Shaping a small binder for the ATP synthase epsilon chain

A phenylalanine sits on a strand of the ATP synthase epsilon chain from Chromohalobacter salexigens, offering its ring among leucines and acidic side chains. That mix of oily and charged surface is the site for a helical minibinder of 79 residues.

Target sequence: MASFQCDIVSAEKAIFSGSAEQLIAAGVSGDLGILRGHAPLLTELKPGPVRVMREGGEEEVYYVTGGFLEVQPDVVSVLADTATRAHDLDEAAAEEARQEALKAMGDKQSDLDYTRAAAELAEAVAQLRTIQQLREKGSRR

Starting binder: SKSKKKIKKLLKKAKKILNRIIEVKKNPQDVEDPEKELRSLYKEFKSVFKELKKEFKKQGFSQEELQAALNYVLFGTRQ

Predicted starting complex, target first:
């Protein structure tokens, strides 16, 4: 299977650099699947998983809080605001954050309070989805 | 108009940053610390992109139109 160079970097550090056969990311306009030779593309990412299928069938899963996906024929870059390996995410904390956000949305006193709670909910849900995808990679076939 | 001139300047700056990112990734041996330079370039690009979003919103343009403009600037005619 054809491969491409894949880099995941943030403003603070390099997160991943290596060969990949596929990258899947959550773009603001929809999910994207990238194979070698994909047309050049720049798009903004929403909070969510970035999945990197390595040569040999291993999959790396990252949670990114946002950023950009830049696609070139042989090099794909994720320029992340922040990026965390999915393995390092705390499911109990993410579930607690989801419950707190839902409660705050029900108790809001202003549109600003509702907007803040909705953003917190979206991030918590994105983290929980990323954790779920990490669990499924070992059983995915 | 003044807003359209600002958008044009910001798009030119965004293109310059993205082209430098591509250059550093293609020729990392030509850069003393390519990872540090890429991180710096990303920070600068993010700042320019934030300003572009603000200006596009002022003109009533959608996020899809901003994405299309950036892709045109980066991958279209470079004159």
């Amino acid at each position: 299977m054809a491969s491409f160079q894949c880099d995941i970097v943030s403003a603070e550090k390099a997160i991943f650099s290596g060969s990949a056969e596929q990258l899947i990311a959550a773009g603001v306009s929809g999910d994207l699947g990238i194979l070698r030779g994909h047309a050049p593309l720049l798009t903004e990412l929403k909070p969510g998983p970035v999945r990197v299928m390595r040569e040999g069938g291993e999959e790396e899963v990252y949670y990114v809080t946002g950023g950009f996906l830049e696609v070139q024929p042989d090099v794909v870059s994720v320029l992340a605001d922040t990026a965390t390996r999915a393995h390092d995410l705390d499911e109990a904390a993410a579930e607690e954050a989801r419950q707190e956000a839902l409660k705050a949305m029900g108790d809001k006193q202003s549109d600003l309070d509702y907007t803040r709670a909705a953003a917190e909910l979206a991030e918590a849900v994105a983290q929980l989805r990323t954790i779920q995808q990490l669990r499924e990679k070992g059983s995915r076939r | 108009s003044k807003s359209k001139k600002k958008i044009k300047k910001l798009l030119k700056k965004a293109k310059k940053i993205l082209n430098r990112i591509i250059e550093v990734k293609k020729n990392p041996q030509d850069v003393e610390d390519p990872e540090k330079e890429l991180r710096s370039l990303y920070k600068e690009f993010k700042s320019v992109f934030k300003e572009l979003k603000k200006e596009f919103k002022k003109q009533g343009f959608s996020q899809e139109e901003l994405q299309a403009a950036l892709n045109y600037v980066l991958f279209g005619t470079r004159q």

All structures and binding changes here come from computational prediction, not measurement. Each mutant is built on and compared with the reference, the best design so far, initially the starting binder. Residues belong to the binder unless marked as the target's.

Is Arg39Gln/Phe49Lys predicted to bind worse than the reference? Yes, worse. On helix 2, Arg39 hydrogen-bonds to the backbone of target Glu12, while Phe49 rests against target Glu44 and Phe68. Putting a charge beside that ring may be costly, but the mutant cannot be placed reliably, so its contacts are unknown.

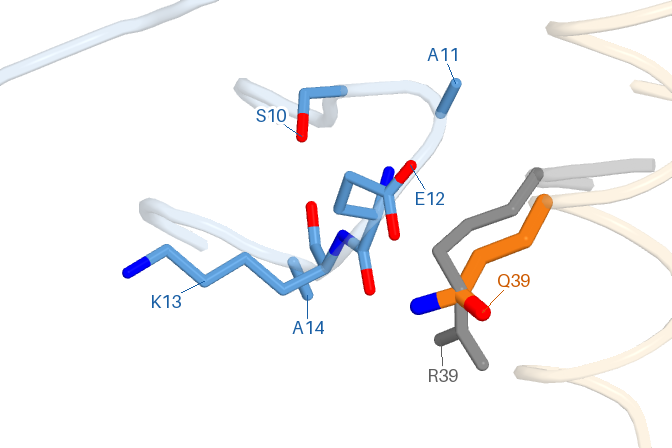
Arg39Gln laid onto the earlier pose, with the old side chain gray, the new one orange and target Ser10 through Ala14 blue. The close-ups each come from a single predicted structure, whose polar contacts are dashed; a bond that most other predictions lack is treated as absent in the text.

Should Leu18Lys/Ile22Leu/Phe75Leu keep, gain or lose binding? It is expected to lose binding. On helix 1, Leu18 grazes target Leu42 and Glu70, and Ile22 meets target Gln72. On helix 3, Phe75 covers target Pro40 and Leu41. The mutant has no dependable bound structure, so lost hydrophobic contact is only a possible explanation.

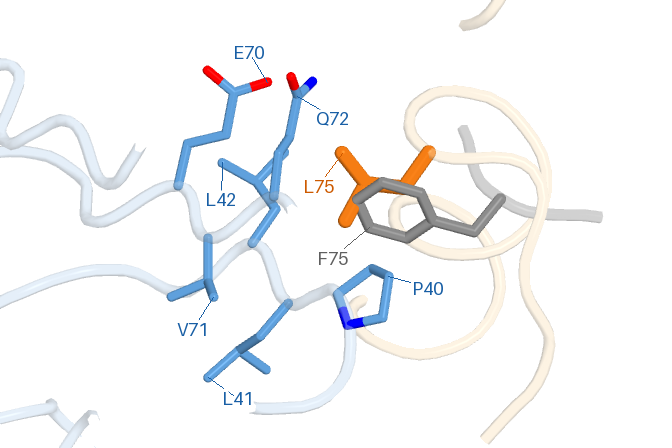
Phe75Leu beside target Pro40, Leu41 and Leu42.

Does Phe45Ile/Phe75Tyr hold the target more tightly? Seemingly not; its predicted grip loosens. Helix 2 gives up a ring that touches target Phe68, and position 75 gains a hydroxyl near nonpolar surface. Either could hurt, but the mutant's placement is too uncertain to tell.

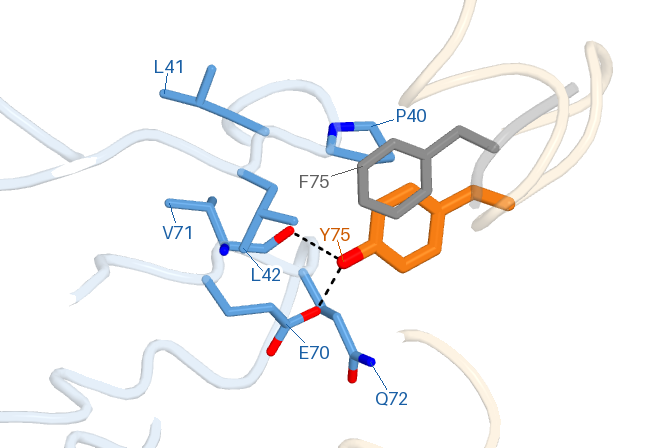
Phe75Tyr with target Pro40, Leu41 and Glu70.

Is Ile22Asp/Gln63Tyr predicted to bind worse? No, far better, and it becomes the reference. On helix 3, Tyr63 retains glutamine's hydrogen bond to target Glu44 and adds contact with target Val28. Asp22 swaps packing against target Gln72 for a hydrogen bond, despite the like charge of target Glu70 nearby. Elsewhere, Leu18 settles against target Glu70 and Phe45 against target Leu42. Tyrosine's ability to both pack and bond plausibly helps, though neither mutation is tested alone.

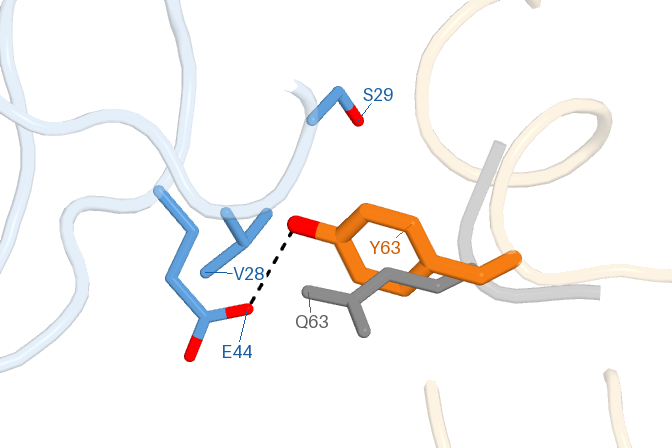
Gln63Tyr with target Val28, Ser29 and Glu44.

What is expected of Tyr42Asp/Phe75Tyr/Arg78Ala: binding kept, gained or lost? Likely lost, by a wide margin. Tyr42 on helix 2 lies across target Phe68, Leu79, Ala80 and Asp81, whereas aspartate only brushes target Ala11 and Leu79. Tyr75 keeps its neighbors and adds a hydrogen bond to target Glu70, and loop position 78 makes no lasting contact either way. An acid near target Asp81 is a reasonable suspect.

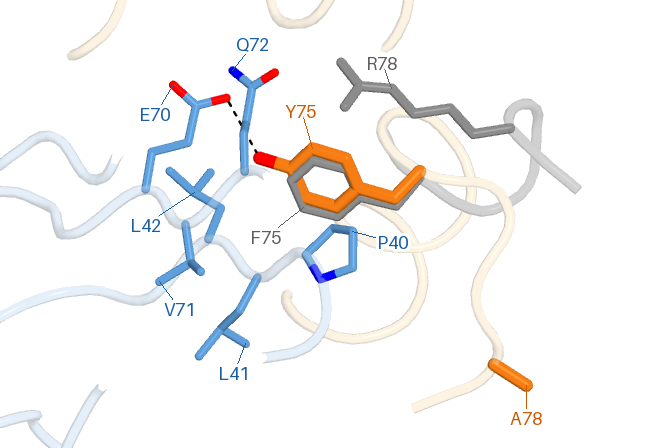
Phe75Tyr and Arg78Ala, shown with target Pro40, Leu41, Leu42 and Glu70.

Does Asp22Arg/Gln-like shortening at 63 help, as in Asp22Arg/Tyr63Asn/Glu65Asp, by tightening the hold? Seemingly not; the modelled grip loosens greatly. Arginine might seem suited to the vicinity of target Glu70, yet it merely skims target Gln72, losing the hydrogen bond. Asn63 lets go of target Val28 and Glu44, while position 65 on helix 3 stays off the interface. The losses at 22 and 63 could both contribute.

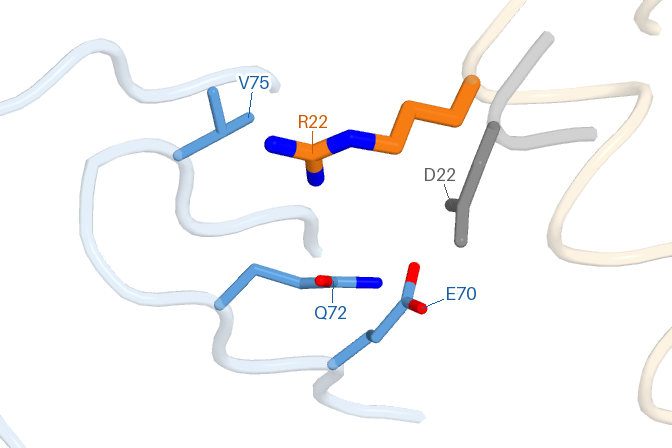
Asp22Arg near target Glu70, Gln72 and Val75.

Is Arg39Ala/Gln67Glu computed to be a weaker binder? No, it is better, and becomes the reference. Ala39 still touches target Ala11, suggesting that a long side chain is unnecessary there. Glu67 on helix 3 keeps the hydrogen bond to target Thr43 and now nestles against it too. Asn71 gains packing with target Leu42 while Leu18 and Phe45 lose some, so the source of the gain is unclear.

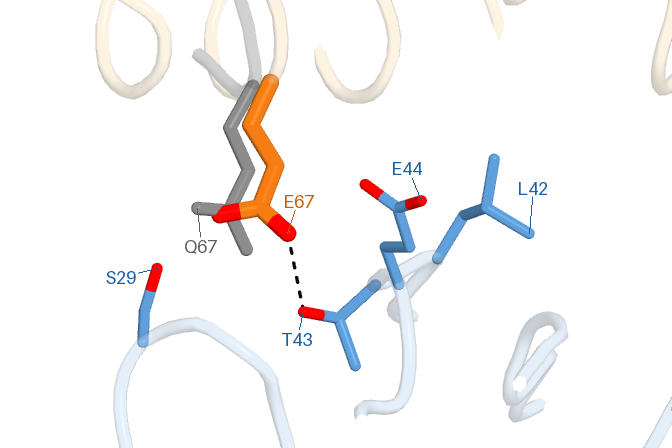
Gln67Glu with target Leu42, Thr43 and Glu44.

Should Tyr42Leu/Glu67His/Arg78Leu keep, gain or lose binding? It is expected to gain, and takes over as the reference. The binder's new Leu42 fits against target Ser10 and Leu79, giving up tyrosine's hydrogen bond to target Asp81. His67 preserves the contacts with target Thr43 and adds a hydrogen bond to the backbone of target Leu42. Leu78 stays clear, and Leu18 and Phe45 recover their packing. The backbone bond and a less bulky helix 2 may together seat the binder better.

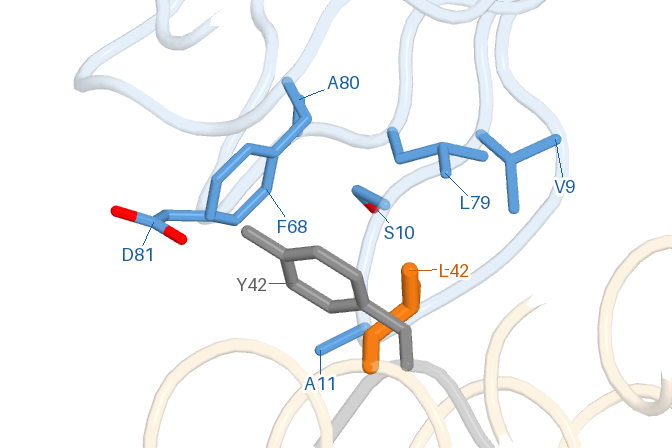
Tyr42Leu among target Ser10, Phe68, Leu79 and Asp81.

Does Lys4Leu/Glu35His hold on more tightly? Seemingly not; its predicted grip is similar, and the reference stays. Position 4 on helix 1 has no stable contact before or after. On helix 2, His35 replaces a glancing touch with packing against target Lys13 and Ala14, to no evident benefit.

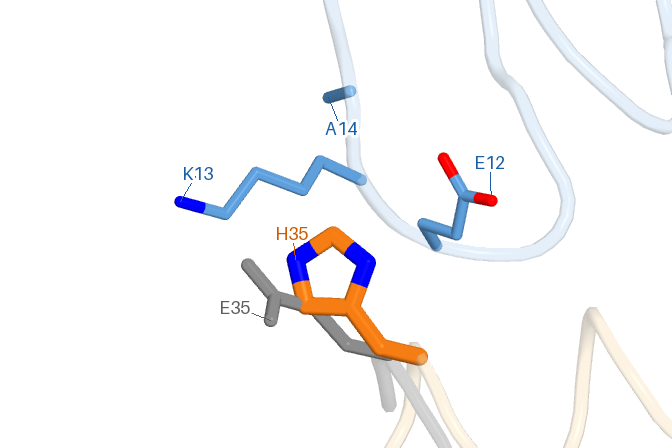
Glu35His beside target Glu12, Lys13 and Ala14.

Is Lys25Leu/Glu35His predicted to bind worse? No, it is comparable, and is not carried forward. Lys25 on helix 1 forms a salt bridge with target Asp7 and a hydrogen bond with target Ser77. Leucine instead leans on target Val9, while His35 meets target Lys13. The polar links may be dispensable, or the new packing may offset their loss.

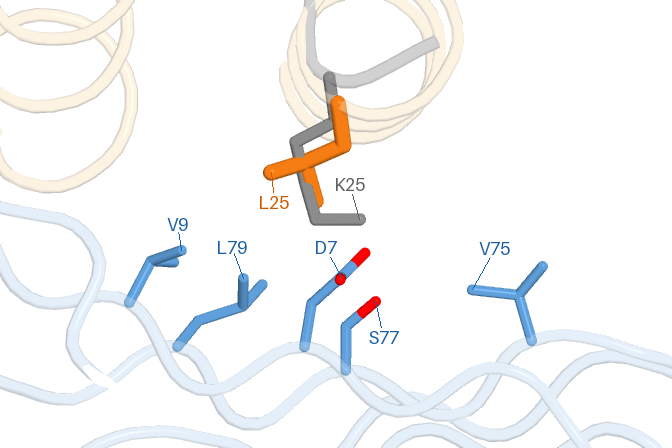
Lys25Leu with target Asp7, Val9 and Ser77.

Would Lys53Phe/Phe75Met keep, gain or lose binding? A large loss is predicted. It removes helix 2's salt bridge to target Glu44 and the ring spanning target Pro40, Leu41, Leu42 and Gln72. No trustworthy bound arrangement emerges, and the two effects cannot be separated.

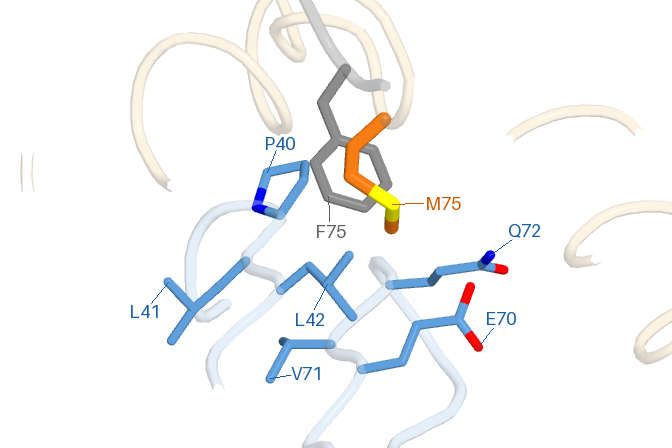
Phe75Met near target Pro40, Leu41, Leu42 and Gln72.

Does Leu18Met/Asn19Lys/Glu35His grip more tightly? Apparently not; computed binding stays similar, leaving the reference unchanged. Met18 touches target Leu42 and Glu70 as leucine does, and neighboring position 19 remains uninvolved. His35 now hydrogen-bonds to the target backbone from Ser10 to Lys13, a reminder that extra contacts need not improve a design.

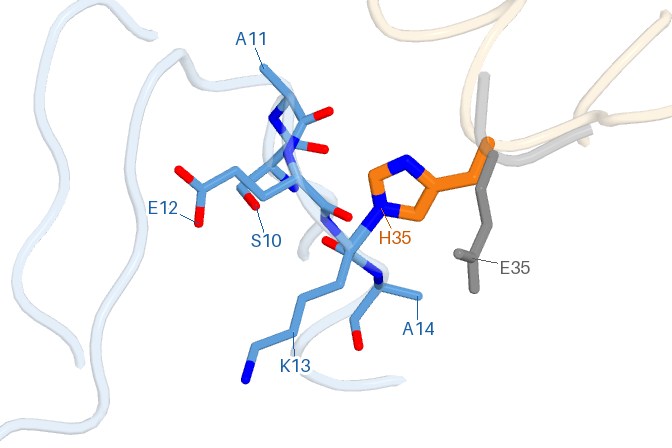
Glu35His alongside target Ser10 through Ala14.

Is Ala39Val/Phe45Leu/Phe49Met predicted to bind worse? Yes, far worse. Val39 keeps the contact with target Ala11. Leu45 and Met49 still reach target Phe68, but lose target Leu42 and Glu44 respectively. The broad rings seem to bridge neighboring residues in a way these aliphatic replacements cannot.

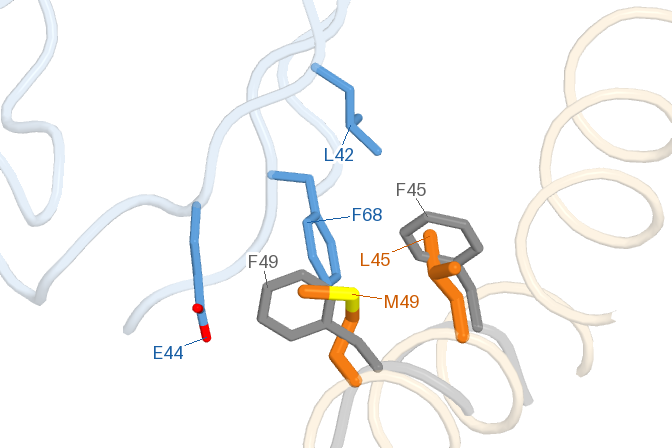
Phe49Met and Phe45Leu with target Leu42, Glu44 and Phe68.

Should Leu18Phe/Glu35Ala/Phe49Tyr keep, gain or lose binding? It is expected to lose a great deal. Phe18 and Tyr49 retain the old neighbors, Tyr49 adds a hydrogen bond to target Glu44, and Ala35 sheds only faint contacts. However, Ile21 leaves target Leu79, and Lys25 switches its salt bridge from target Asp7 to target Glu70. Perhaps the bulkier Phe18 displaces helix 1, though the hydroxyl at 49 could also cost something.

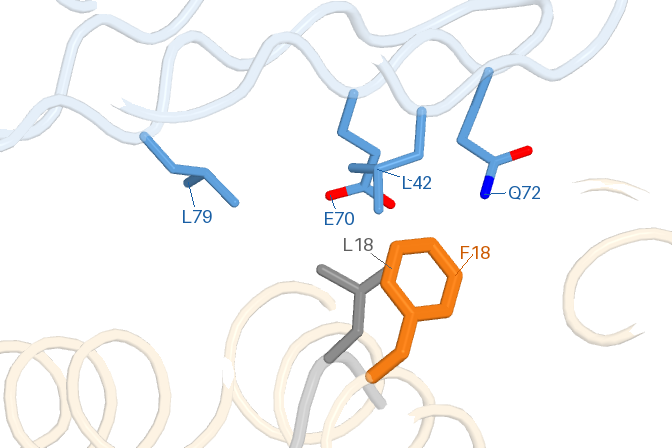
Leu18Phe among target Leu42, Glu70, Gln72 and Leu79.

Does Leu38Met/Phe49His/Asn71Tyr hold the target more tightly? Seemingly not; its predicted grip is much looser. Position 38 on helix 2 remains marginal, and His49 keeps phenylalanine's partners with a more polar ring. On helix 3, Tyr71 trades a hydrogen bond to the backbone of target Leu42 for contact with target Pro40. Leu18 also loses its packing and Tyr63 its bond to target Glu44, suggesting a wider disturbance.

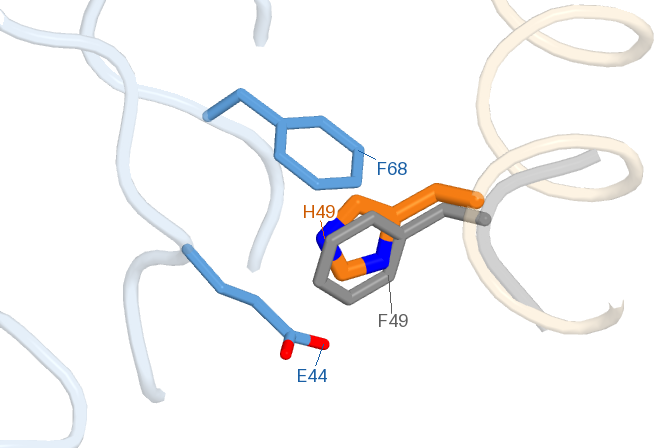
Phe49His beside target Glu44 and Phe68.

Is Glu35Trp/Phe49Ala computed to bind worse? Yes, much worse. Trp35 gains contact with target Val9 and Ala14, but Ala49 reaches only target Phe68, and Tyr63 loses its hydrogen bond to target Glu44. The missing ring at 49 is the likelier cause, although tryptophan may contribute.

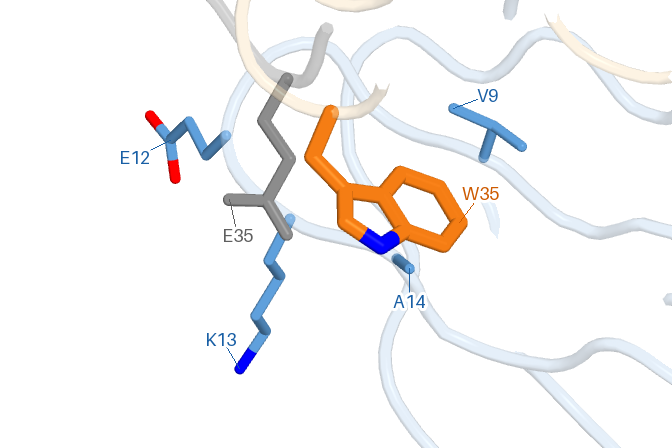
Glu35Trp with target Val9, Glu12, Lys13 and Ala14.

Would Leu18Met/Ala39Val/Leu42Asn keep, gain or lose binding? The prediction is a large loss. Met18 shifts from target Leu42 toward target Leu79, and Val39 extends to target Glu12 and Lys13. Asn42 leaves target Ser10, still touches target Leu79 and bonds to the backbone of target Ala80. These contacts do not readily explain the drop; burying a polar amide in place of leucine is one possibility.

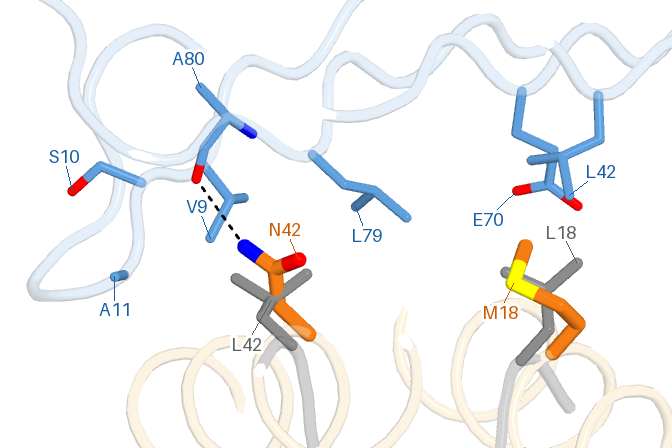
Leu42Asn and Leu18Met with target Ser10, Leu42, Glu70, Leu79 and Ala80.

The best design overall is the reference established by Tyr42Leu/Glu67His/Arg78Leu. Relative to the start it carries Ile22Asp/Arg39Ala/Tyr42Leu/Gln63Tyr/Gln67His/Arg78Leu, and it is predicted to bind far better, with a confidently modelled interface.

Final binder: SKSKKKIKKLLKKAKKILNRIDEVKKNPQDVEDPEKELASLLKEFKSVFKELKKEFKKQGFSYEELHAALNYVLFGTLQ

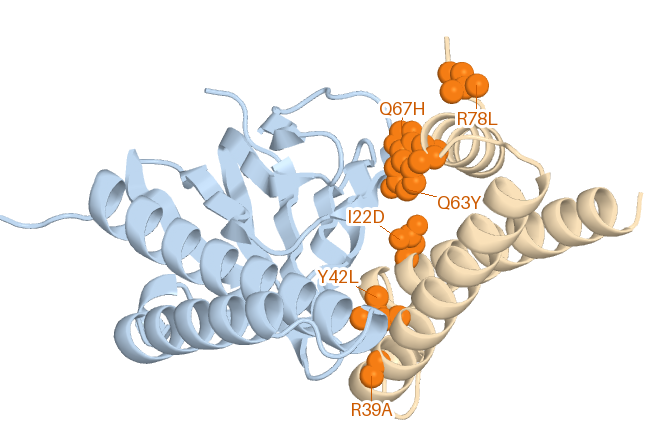
The final complex, with the target pale blue, the binder pale orange and side chains that differ from the start as orange spheres.

The predictions favor a hydrophobic center: Phe45 and Phe49 against target Phe68, Phe75 over target Pro40 and Leu41, and Leu18, Leu70 and Leu74 around target Leu42. Target Leu79 takes aliphatic side chains from binder positions 21 and 42. Around this center they favor polar partners: Tyr63 and Lys53 for target Glu44, His67 and Asn71 for the backbone of target Leu42, Asp22 for target Gln72, and Lys46 for target Asp81. Alanine suffices at 39, position 25 tolerates leucine, and added contacts at 35 bring no clear reward.

The predictions argue against replacing the phenylalanines at 45, 49 and 75, putting small polar residues at 42, or shortening Tyr63. Every mutant doing so fares worse, though each carries other mutations too, so these cautions rest on combinations rather than isolated tests.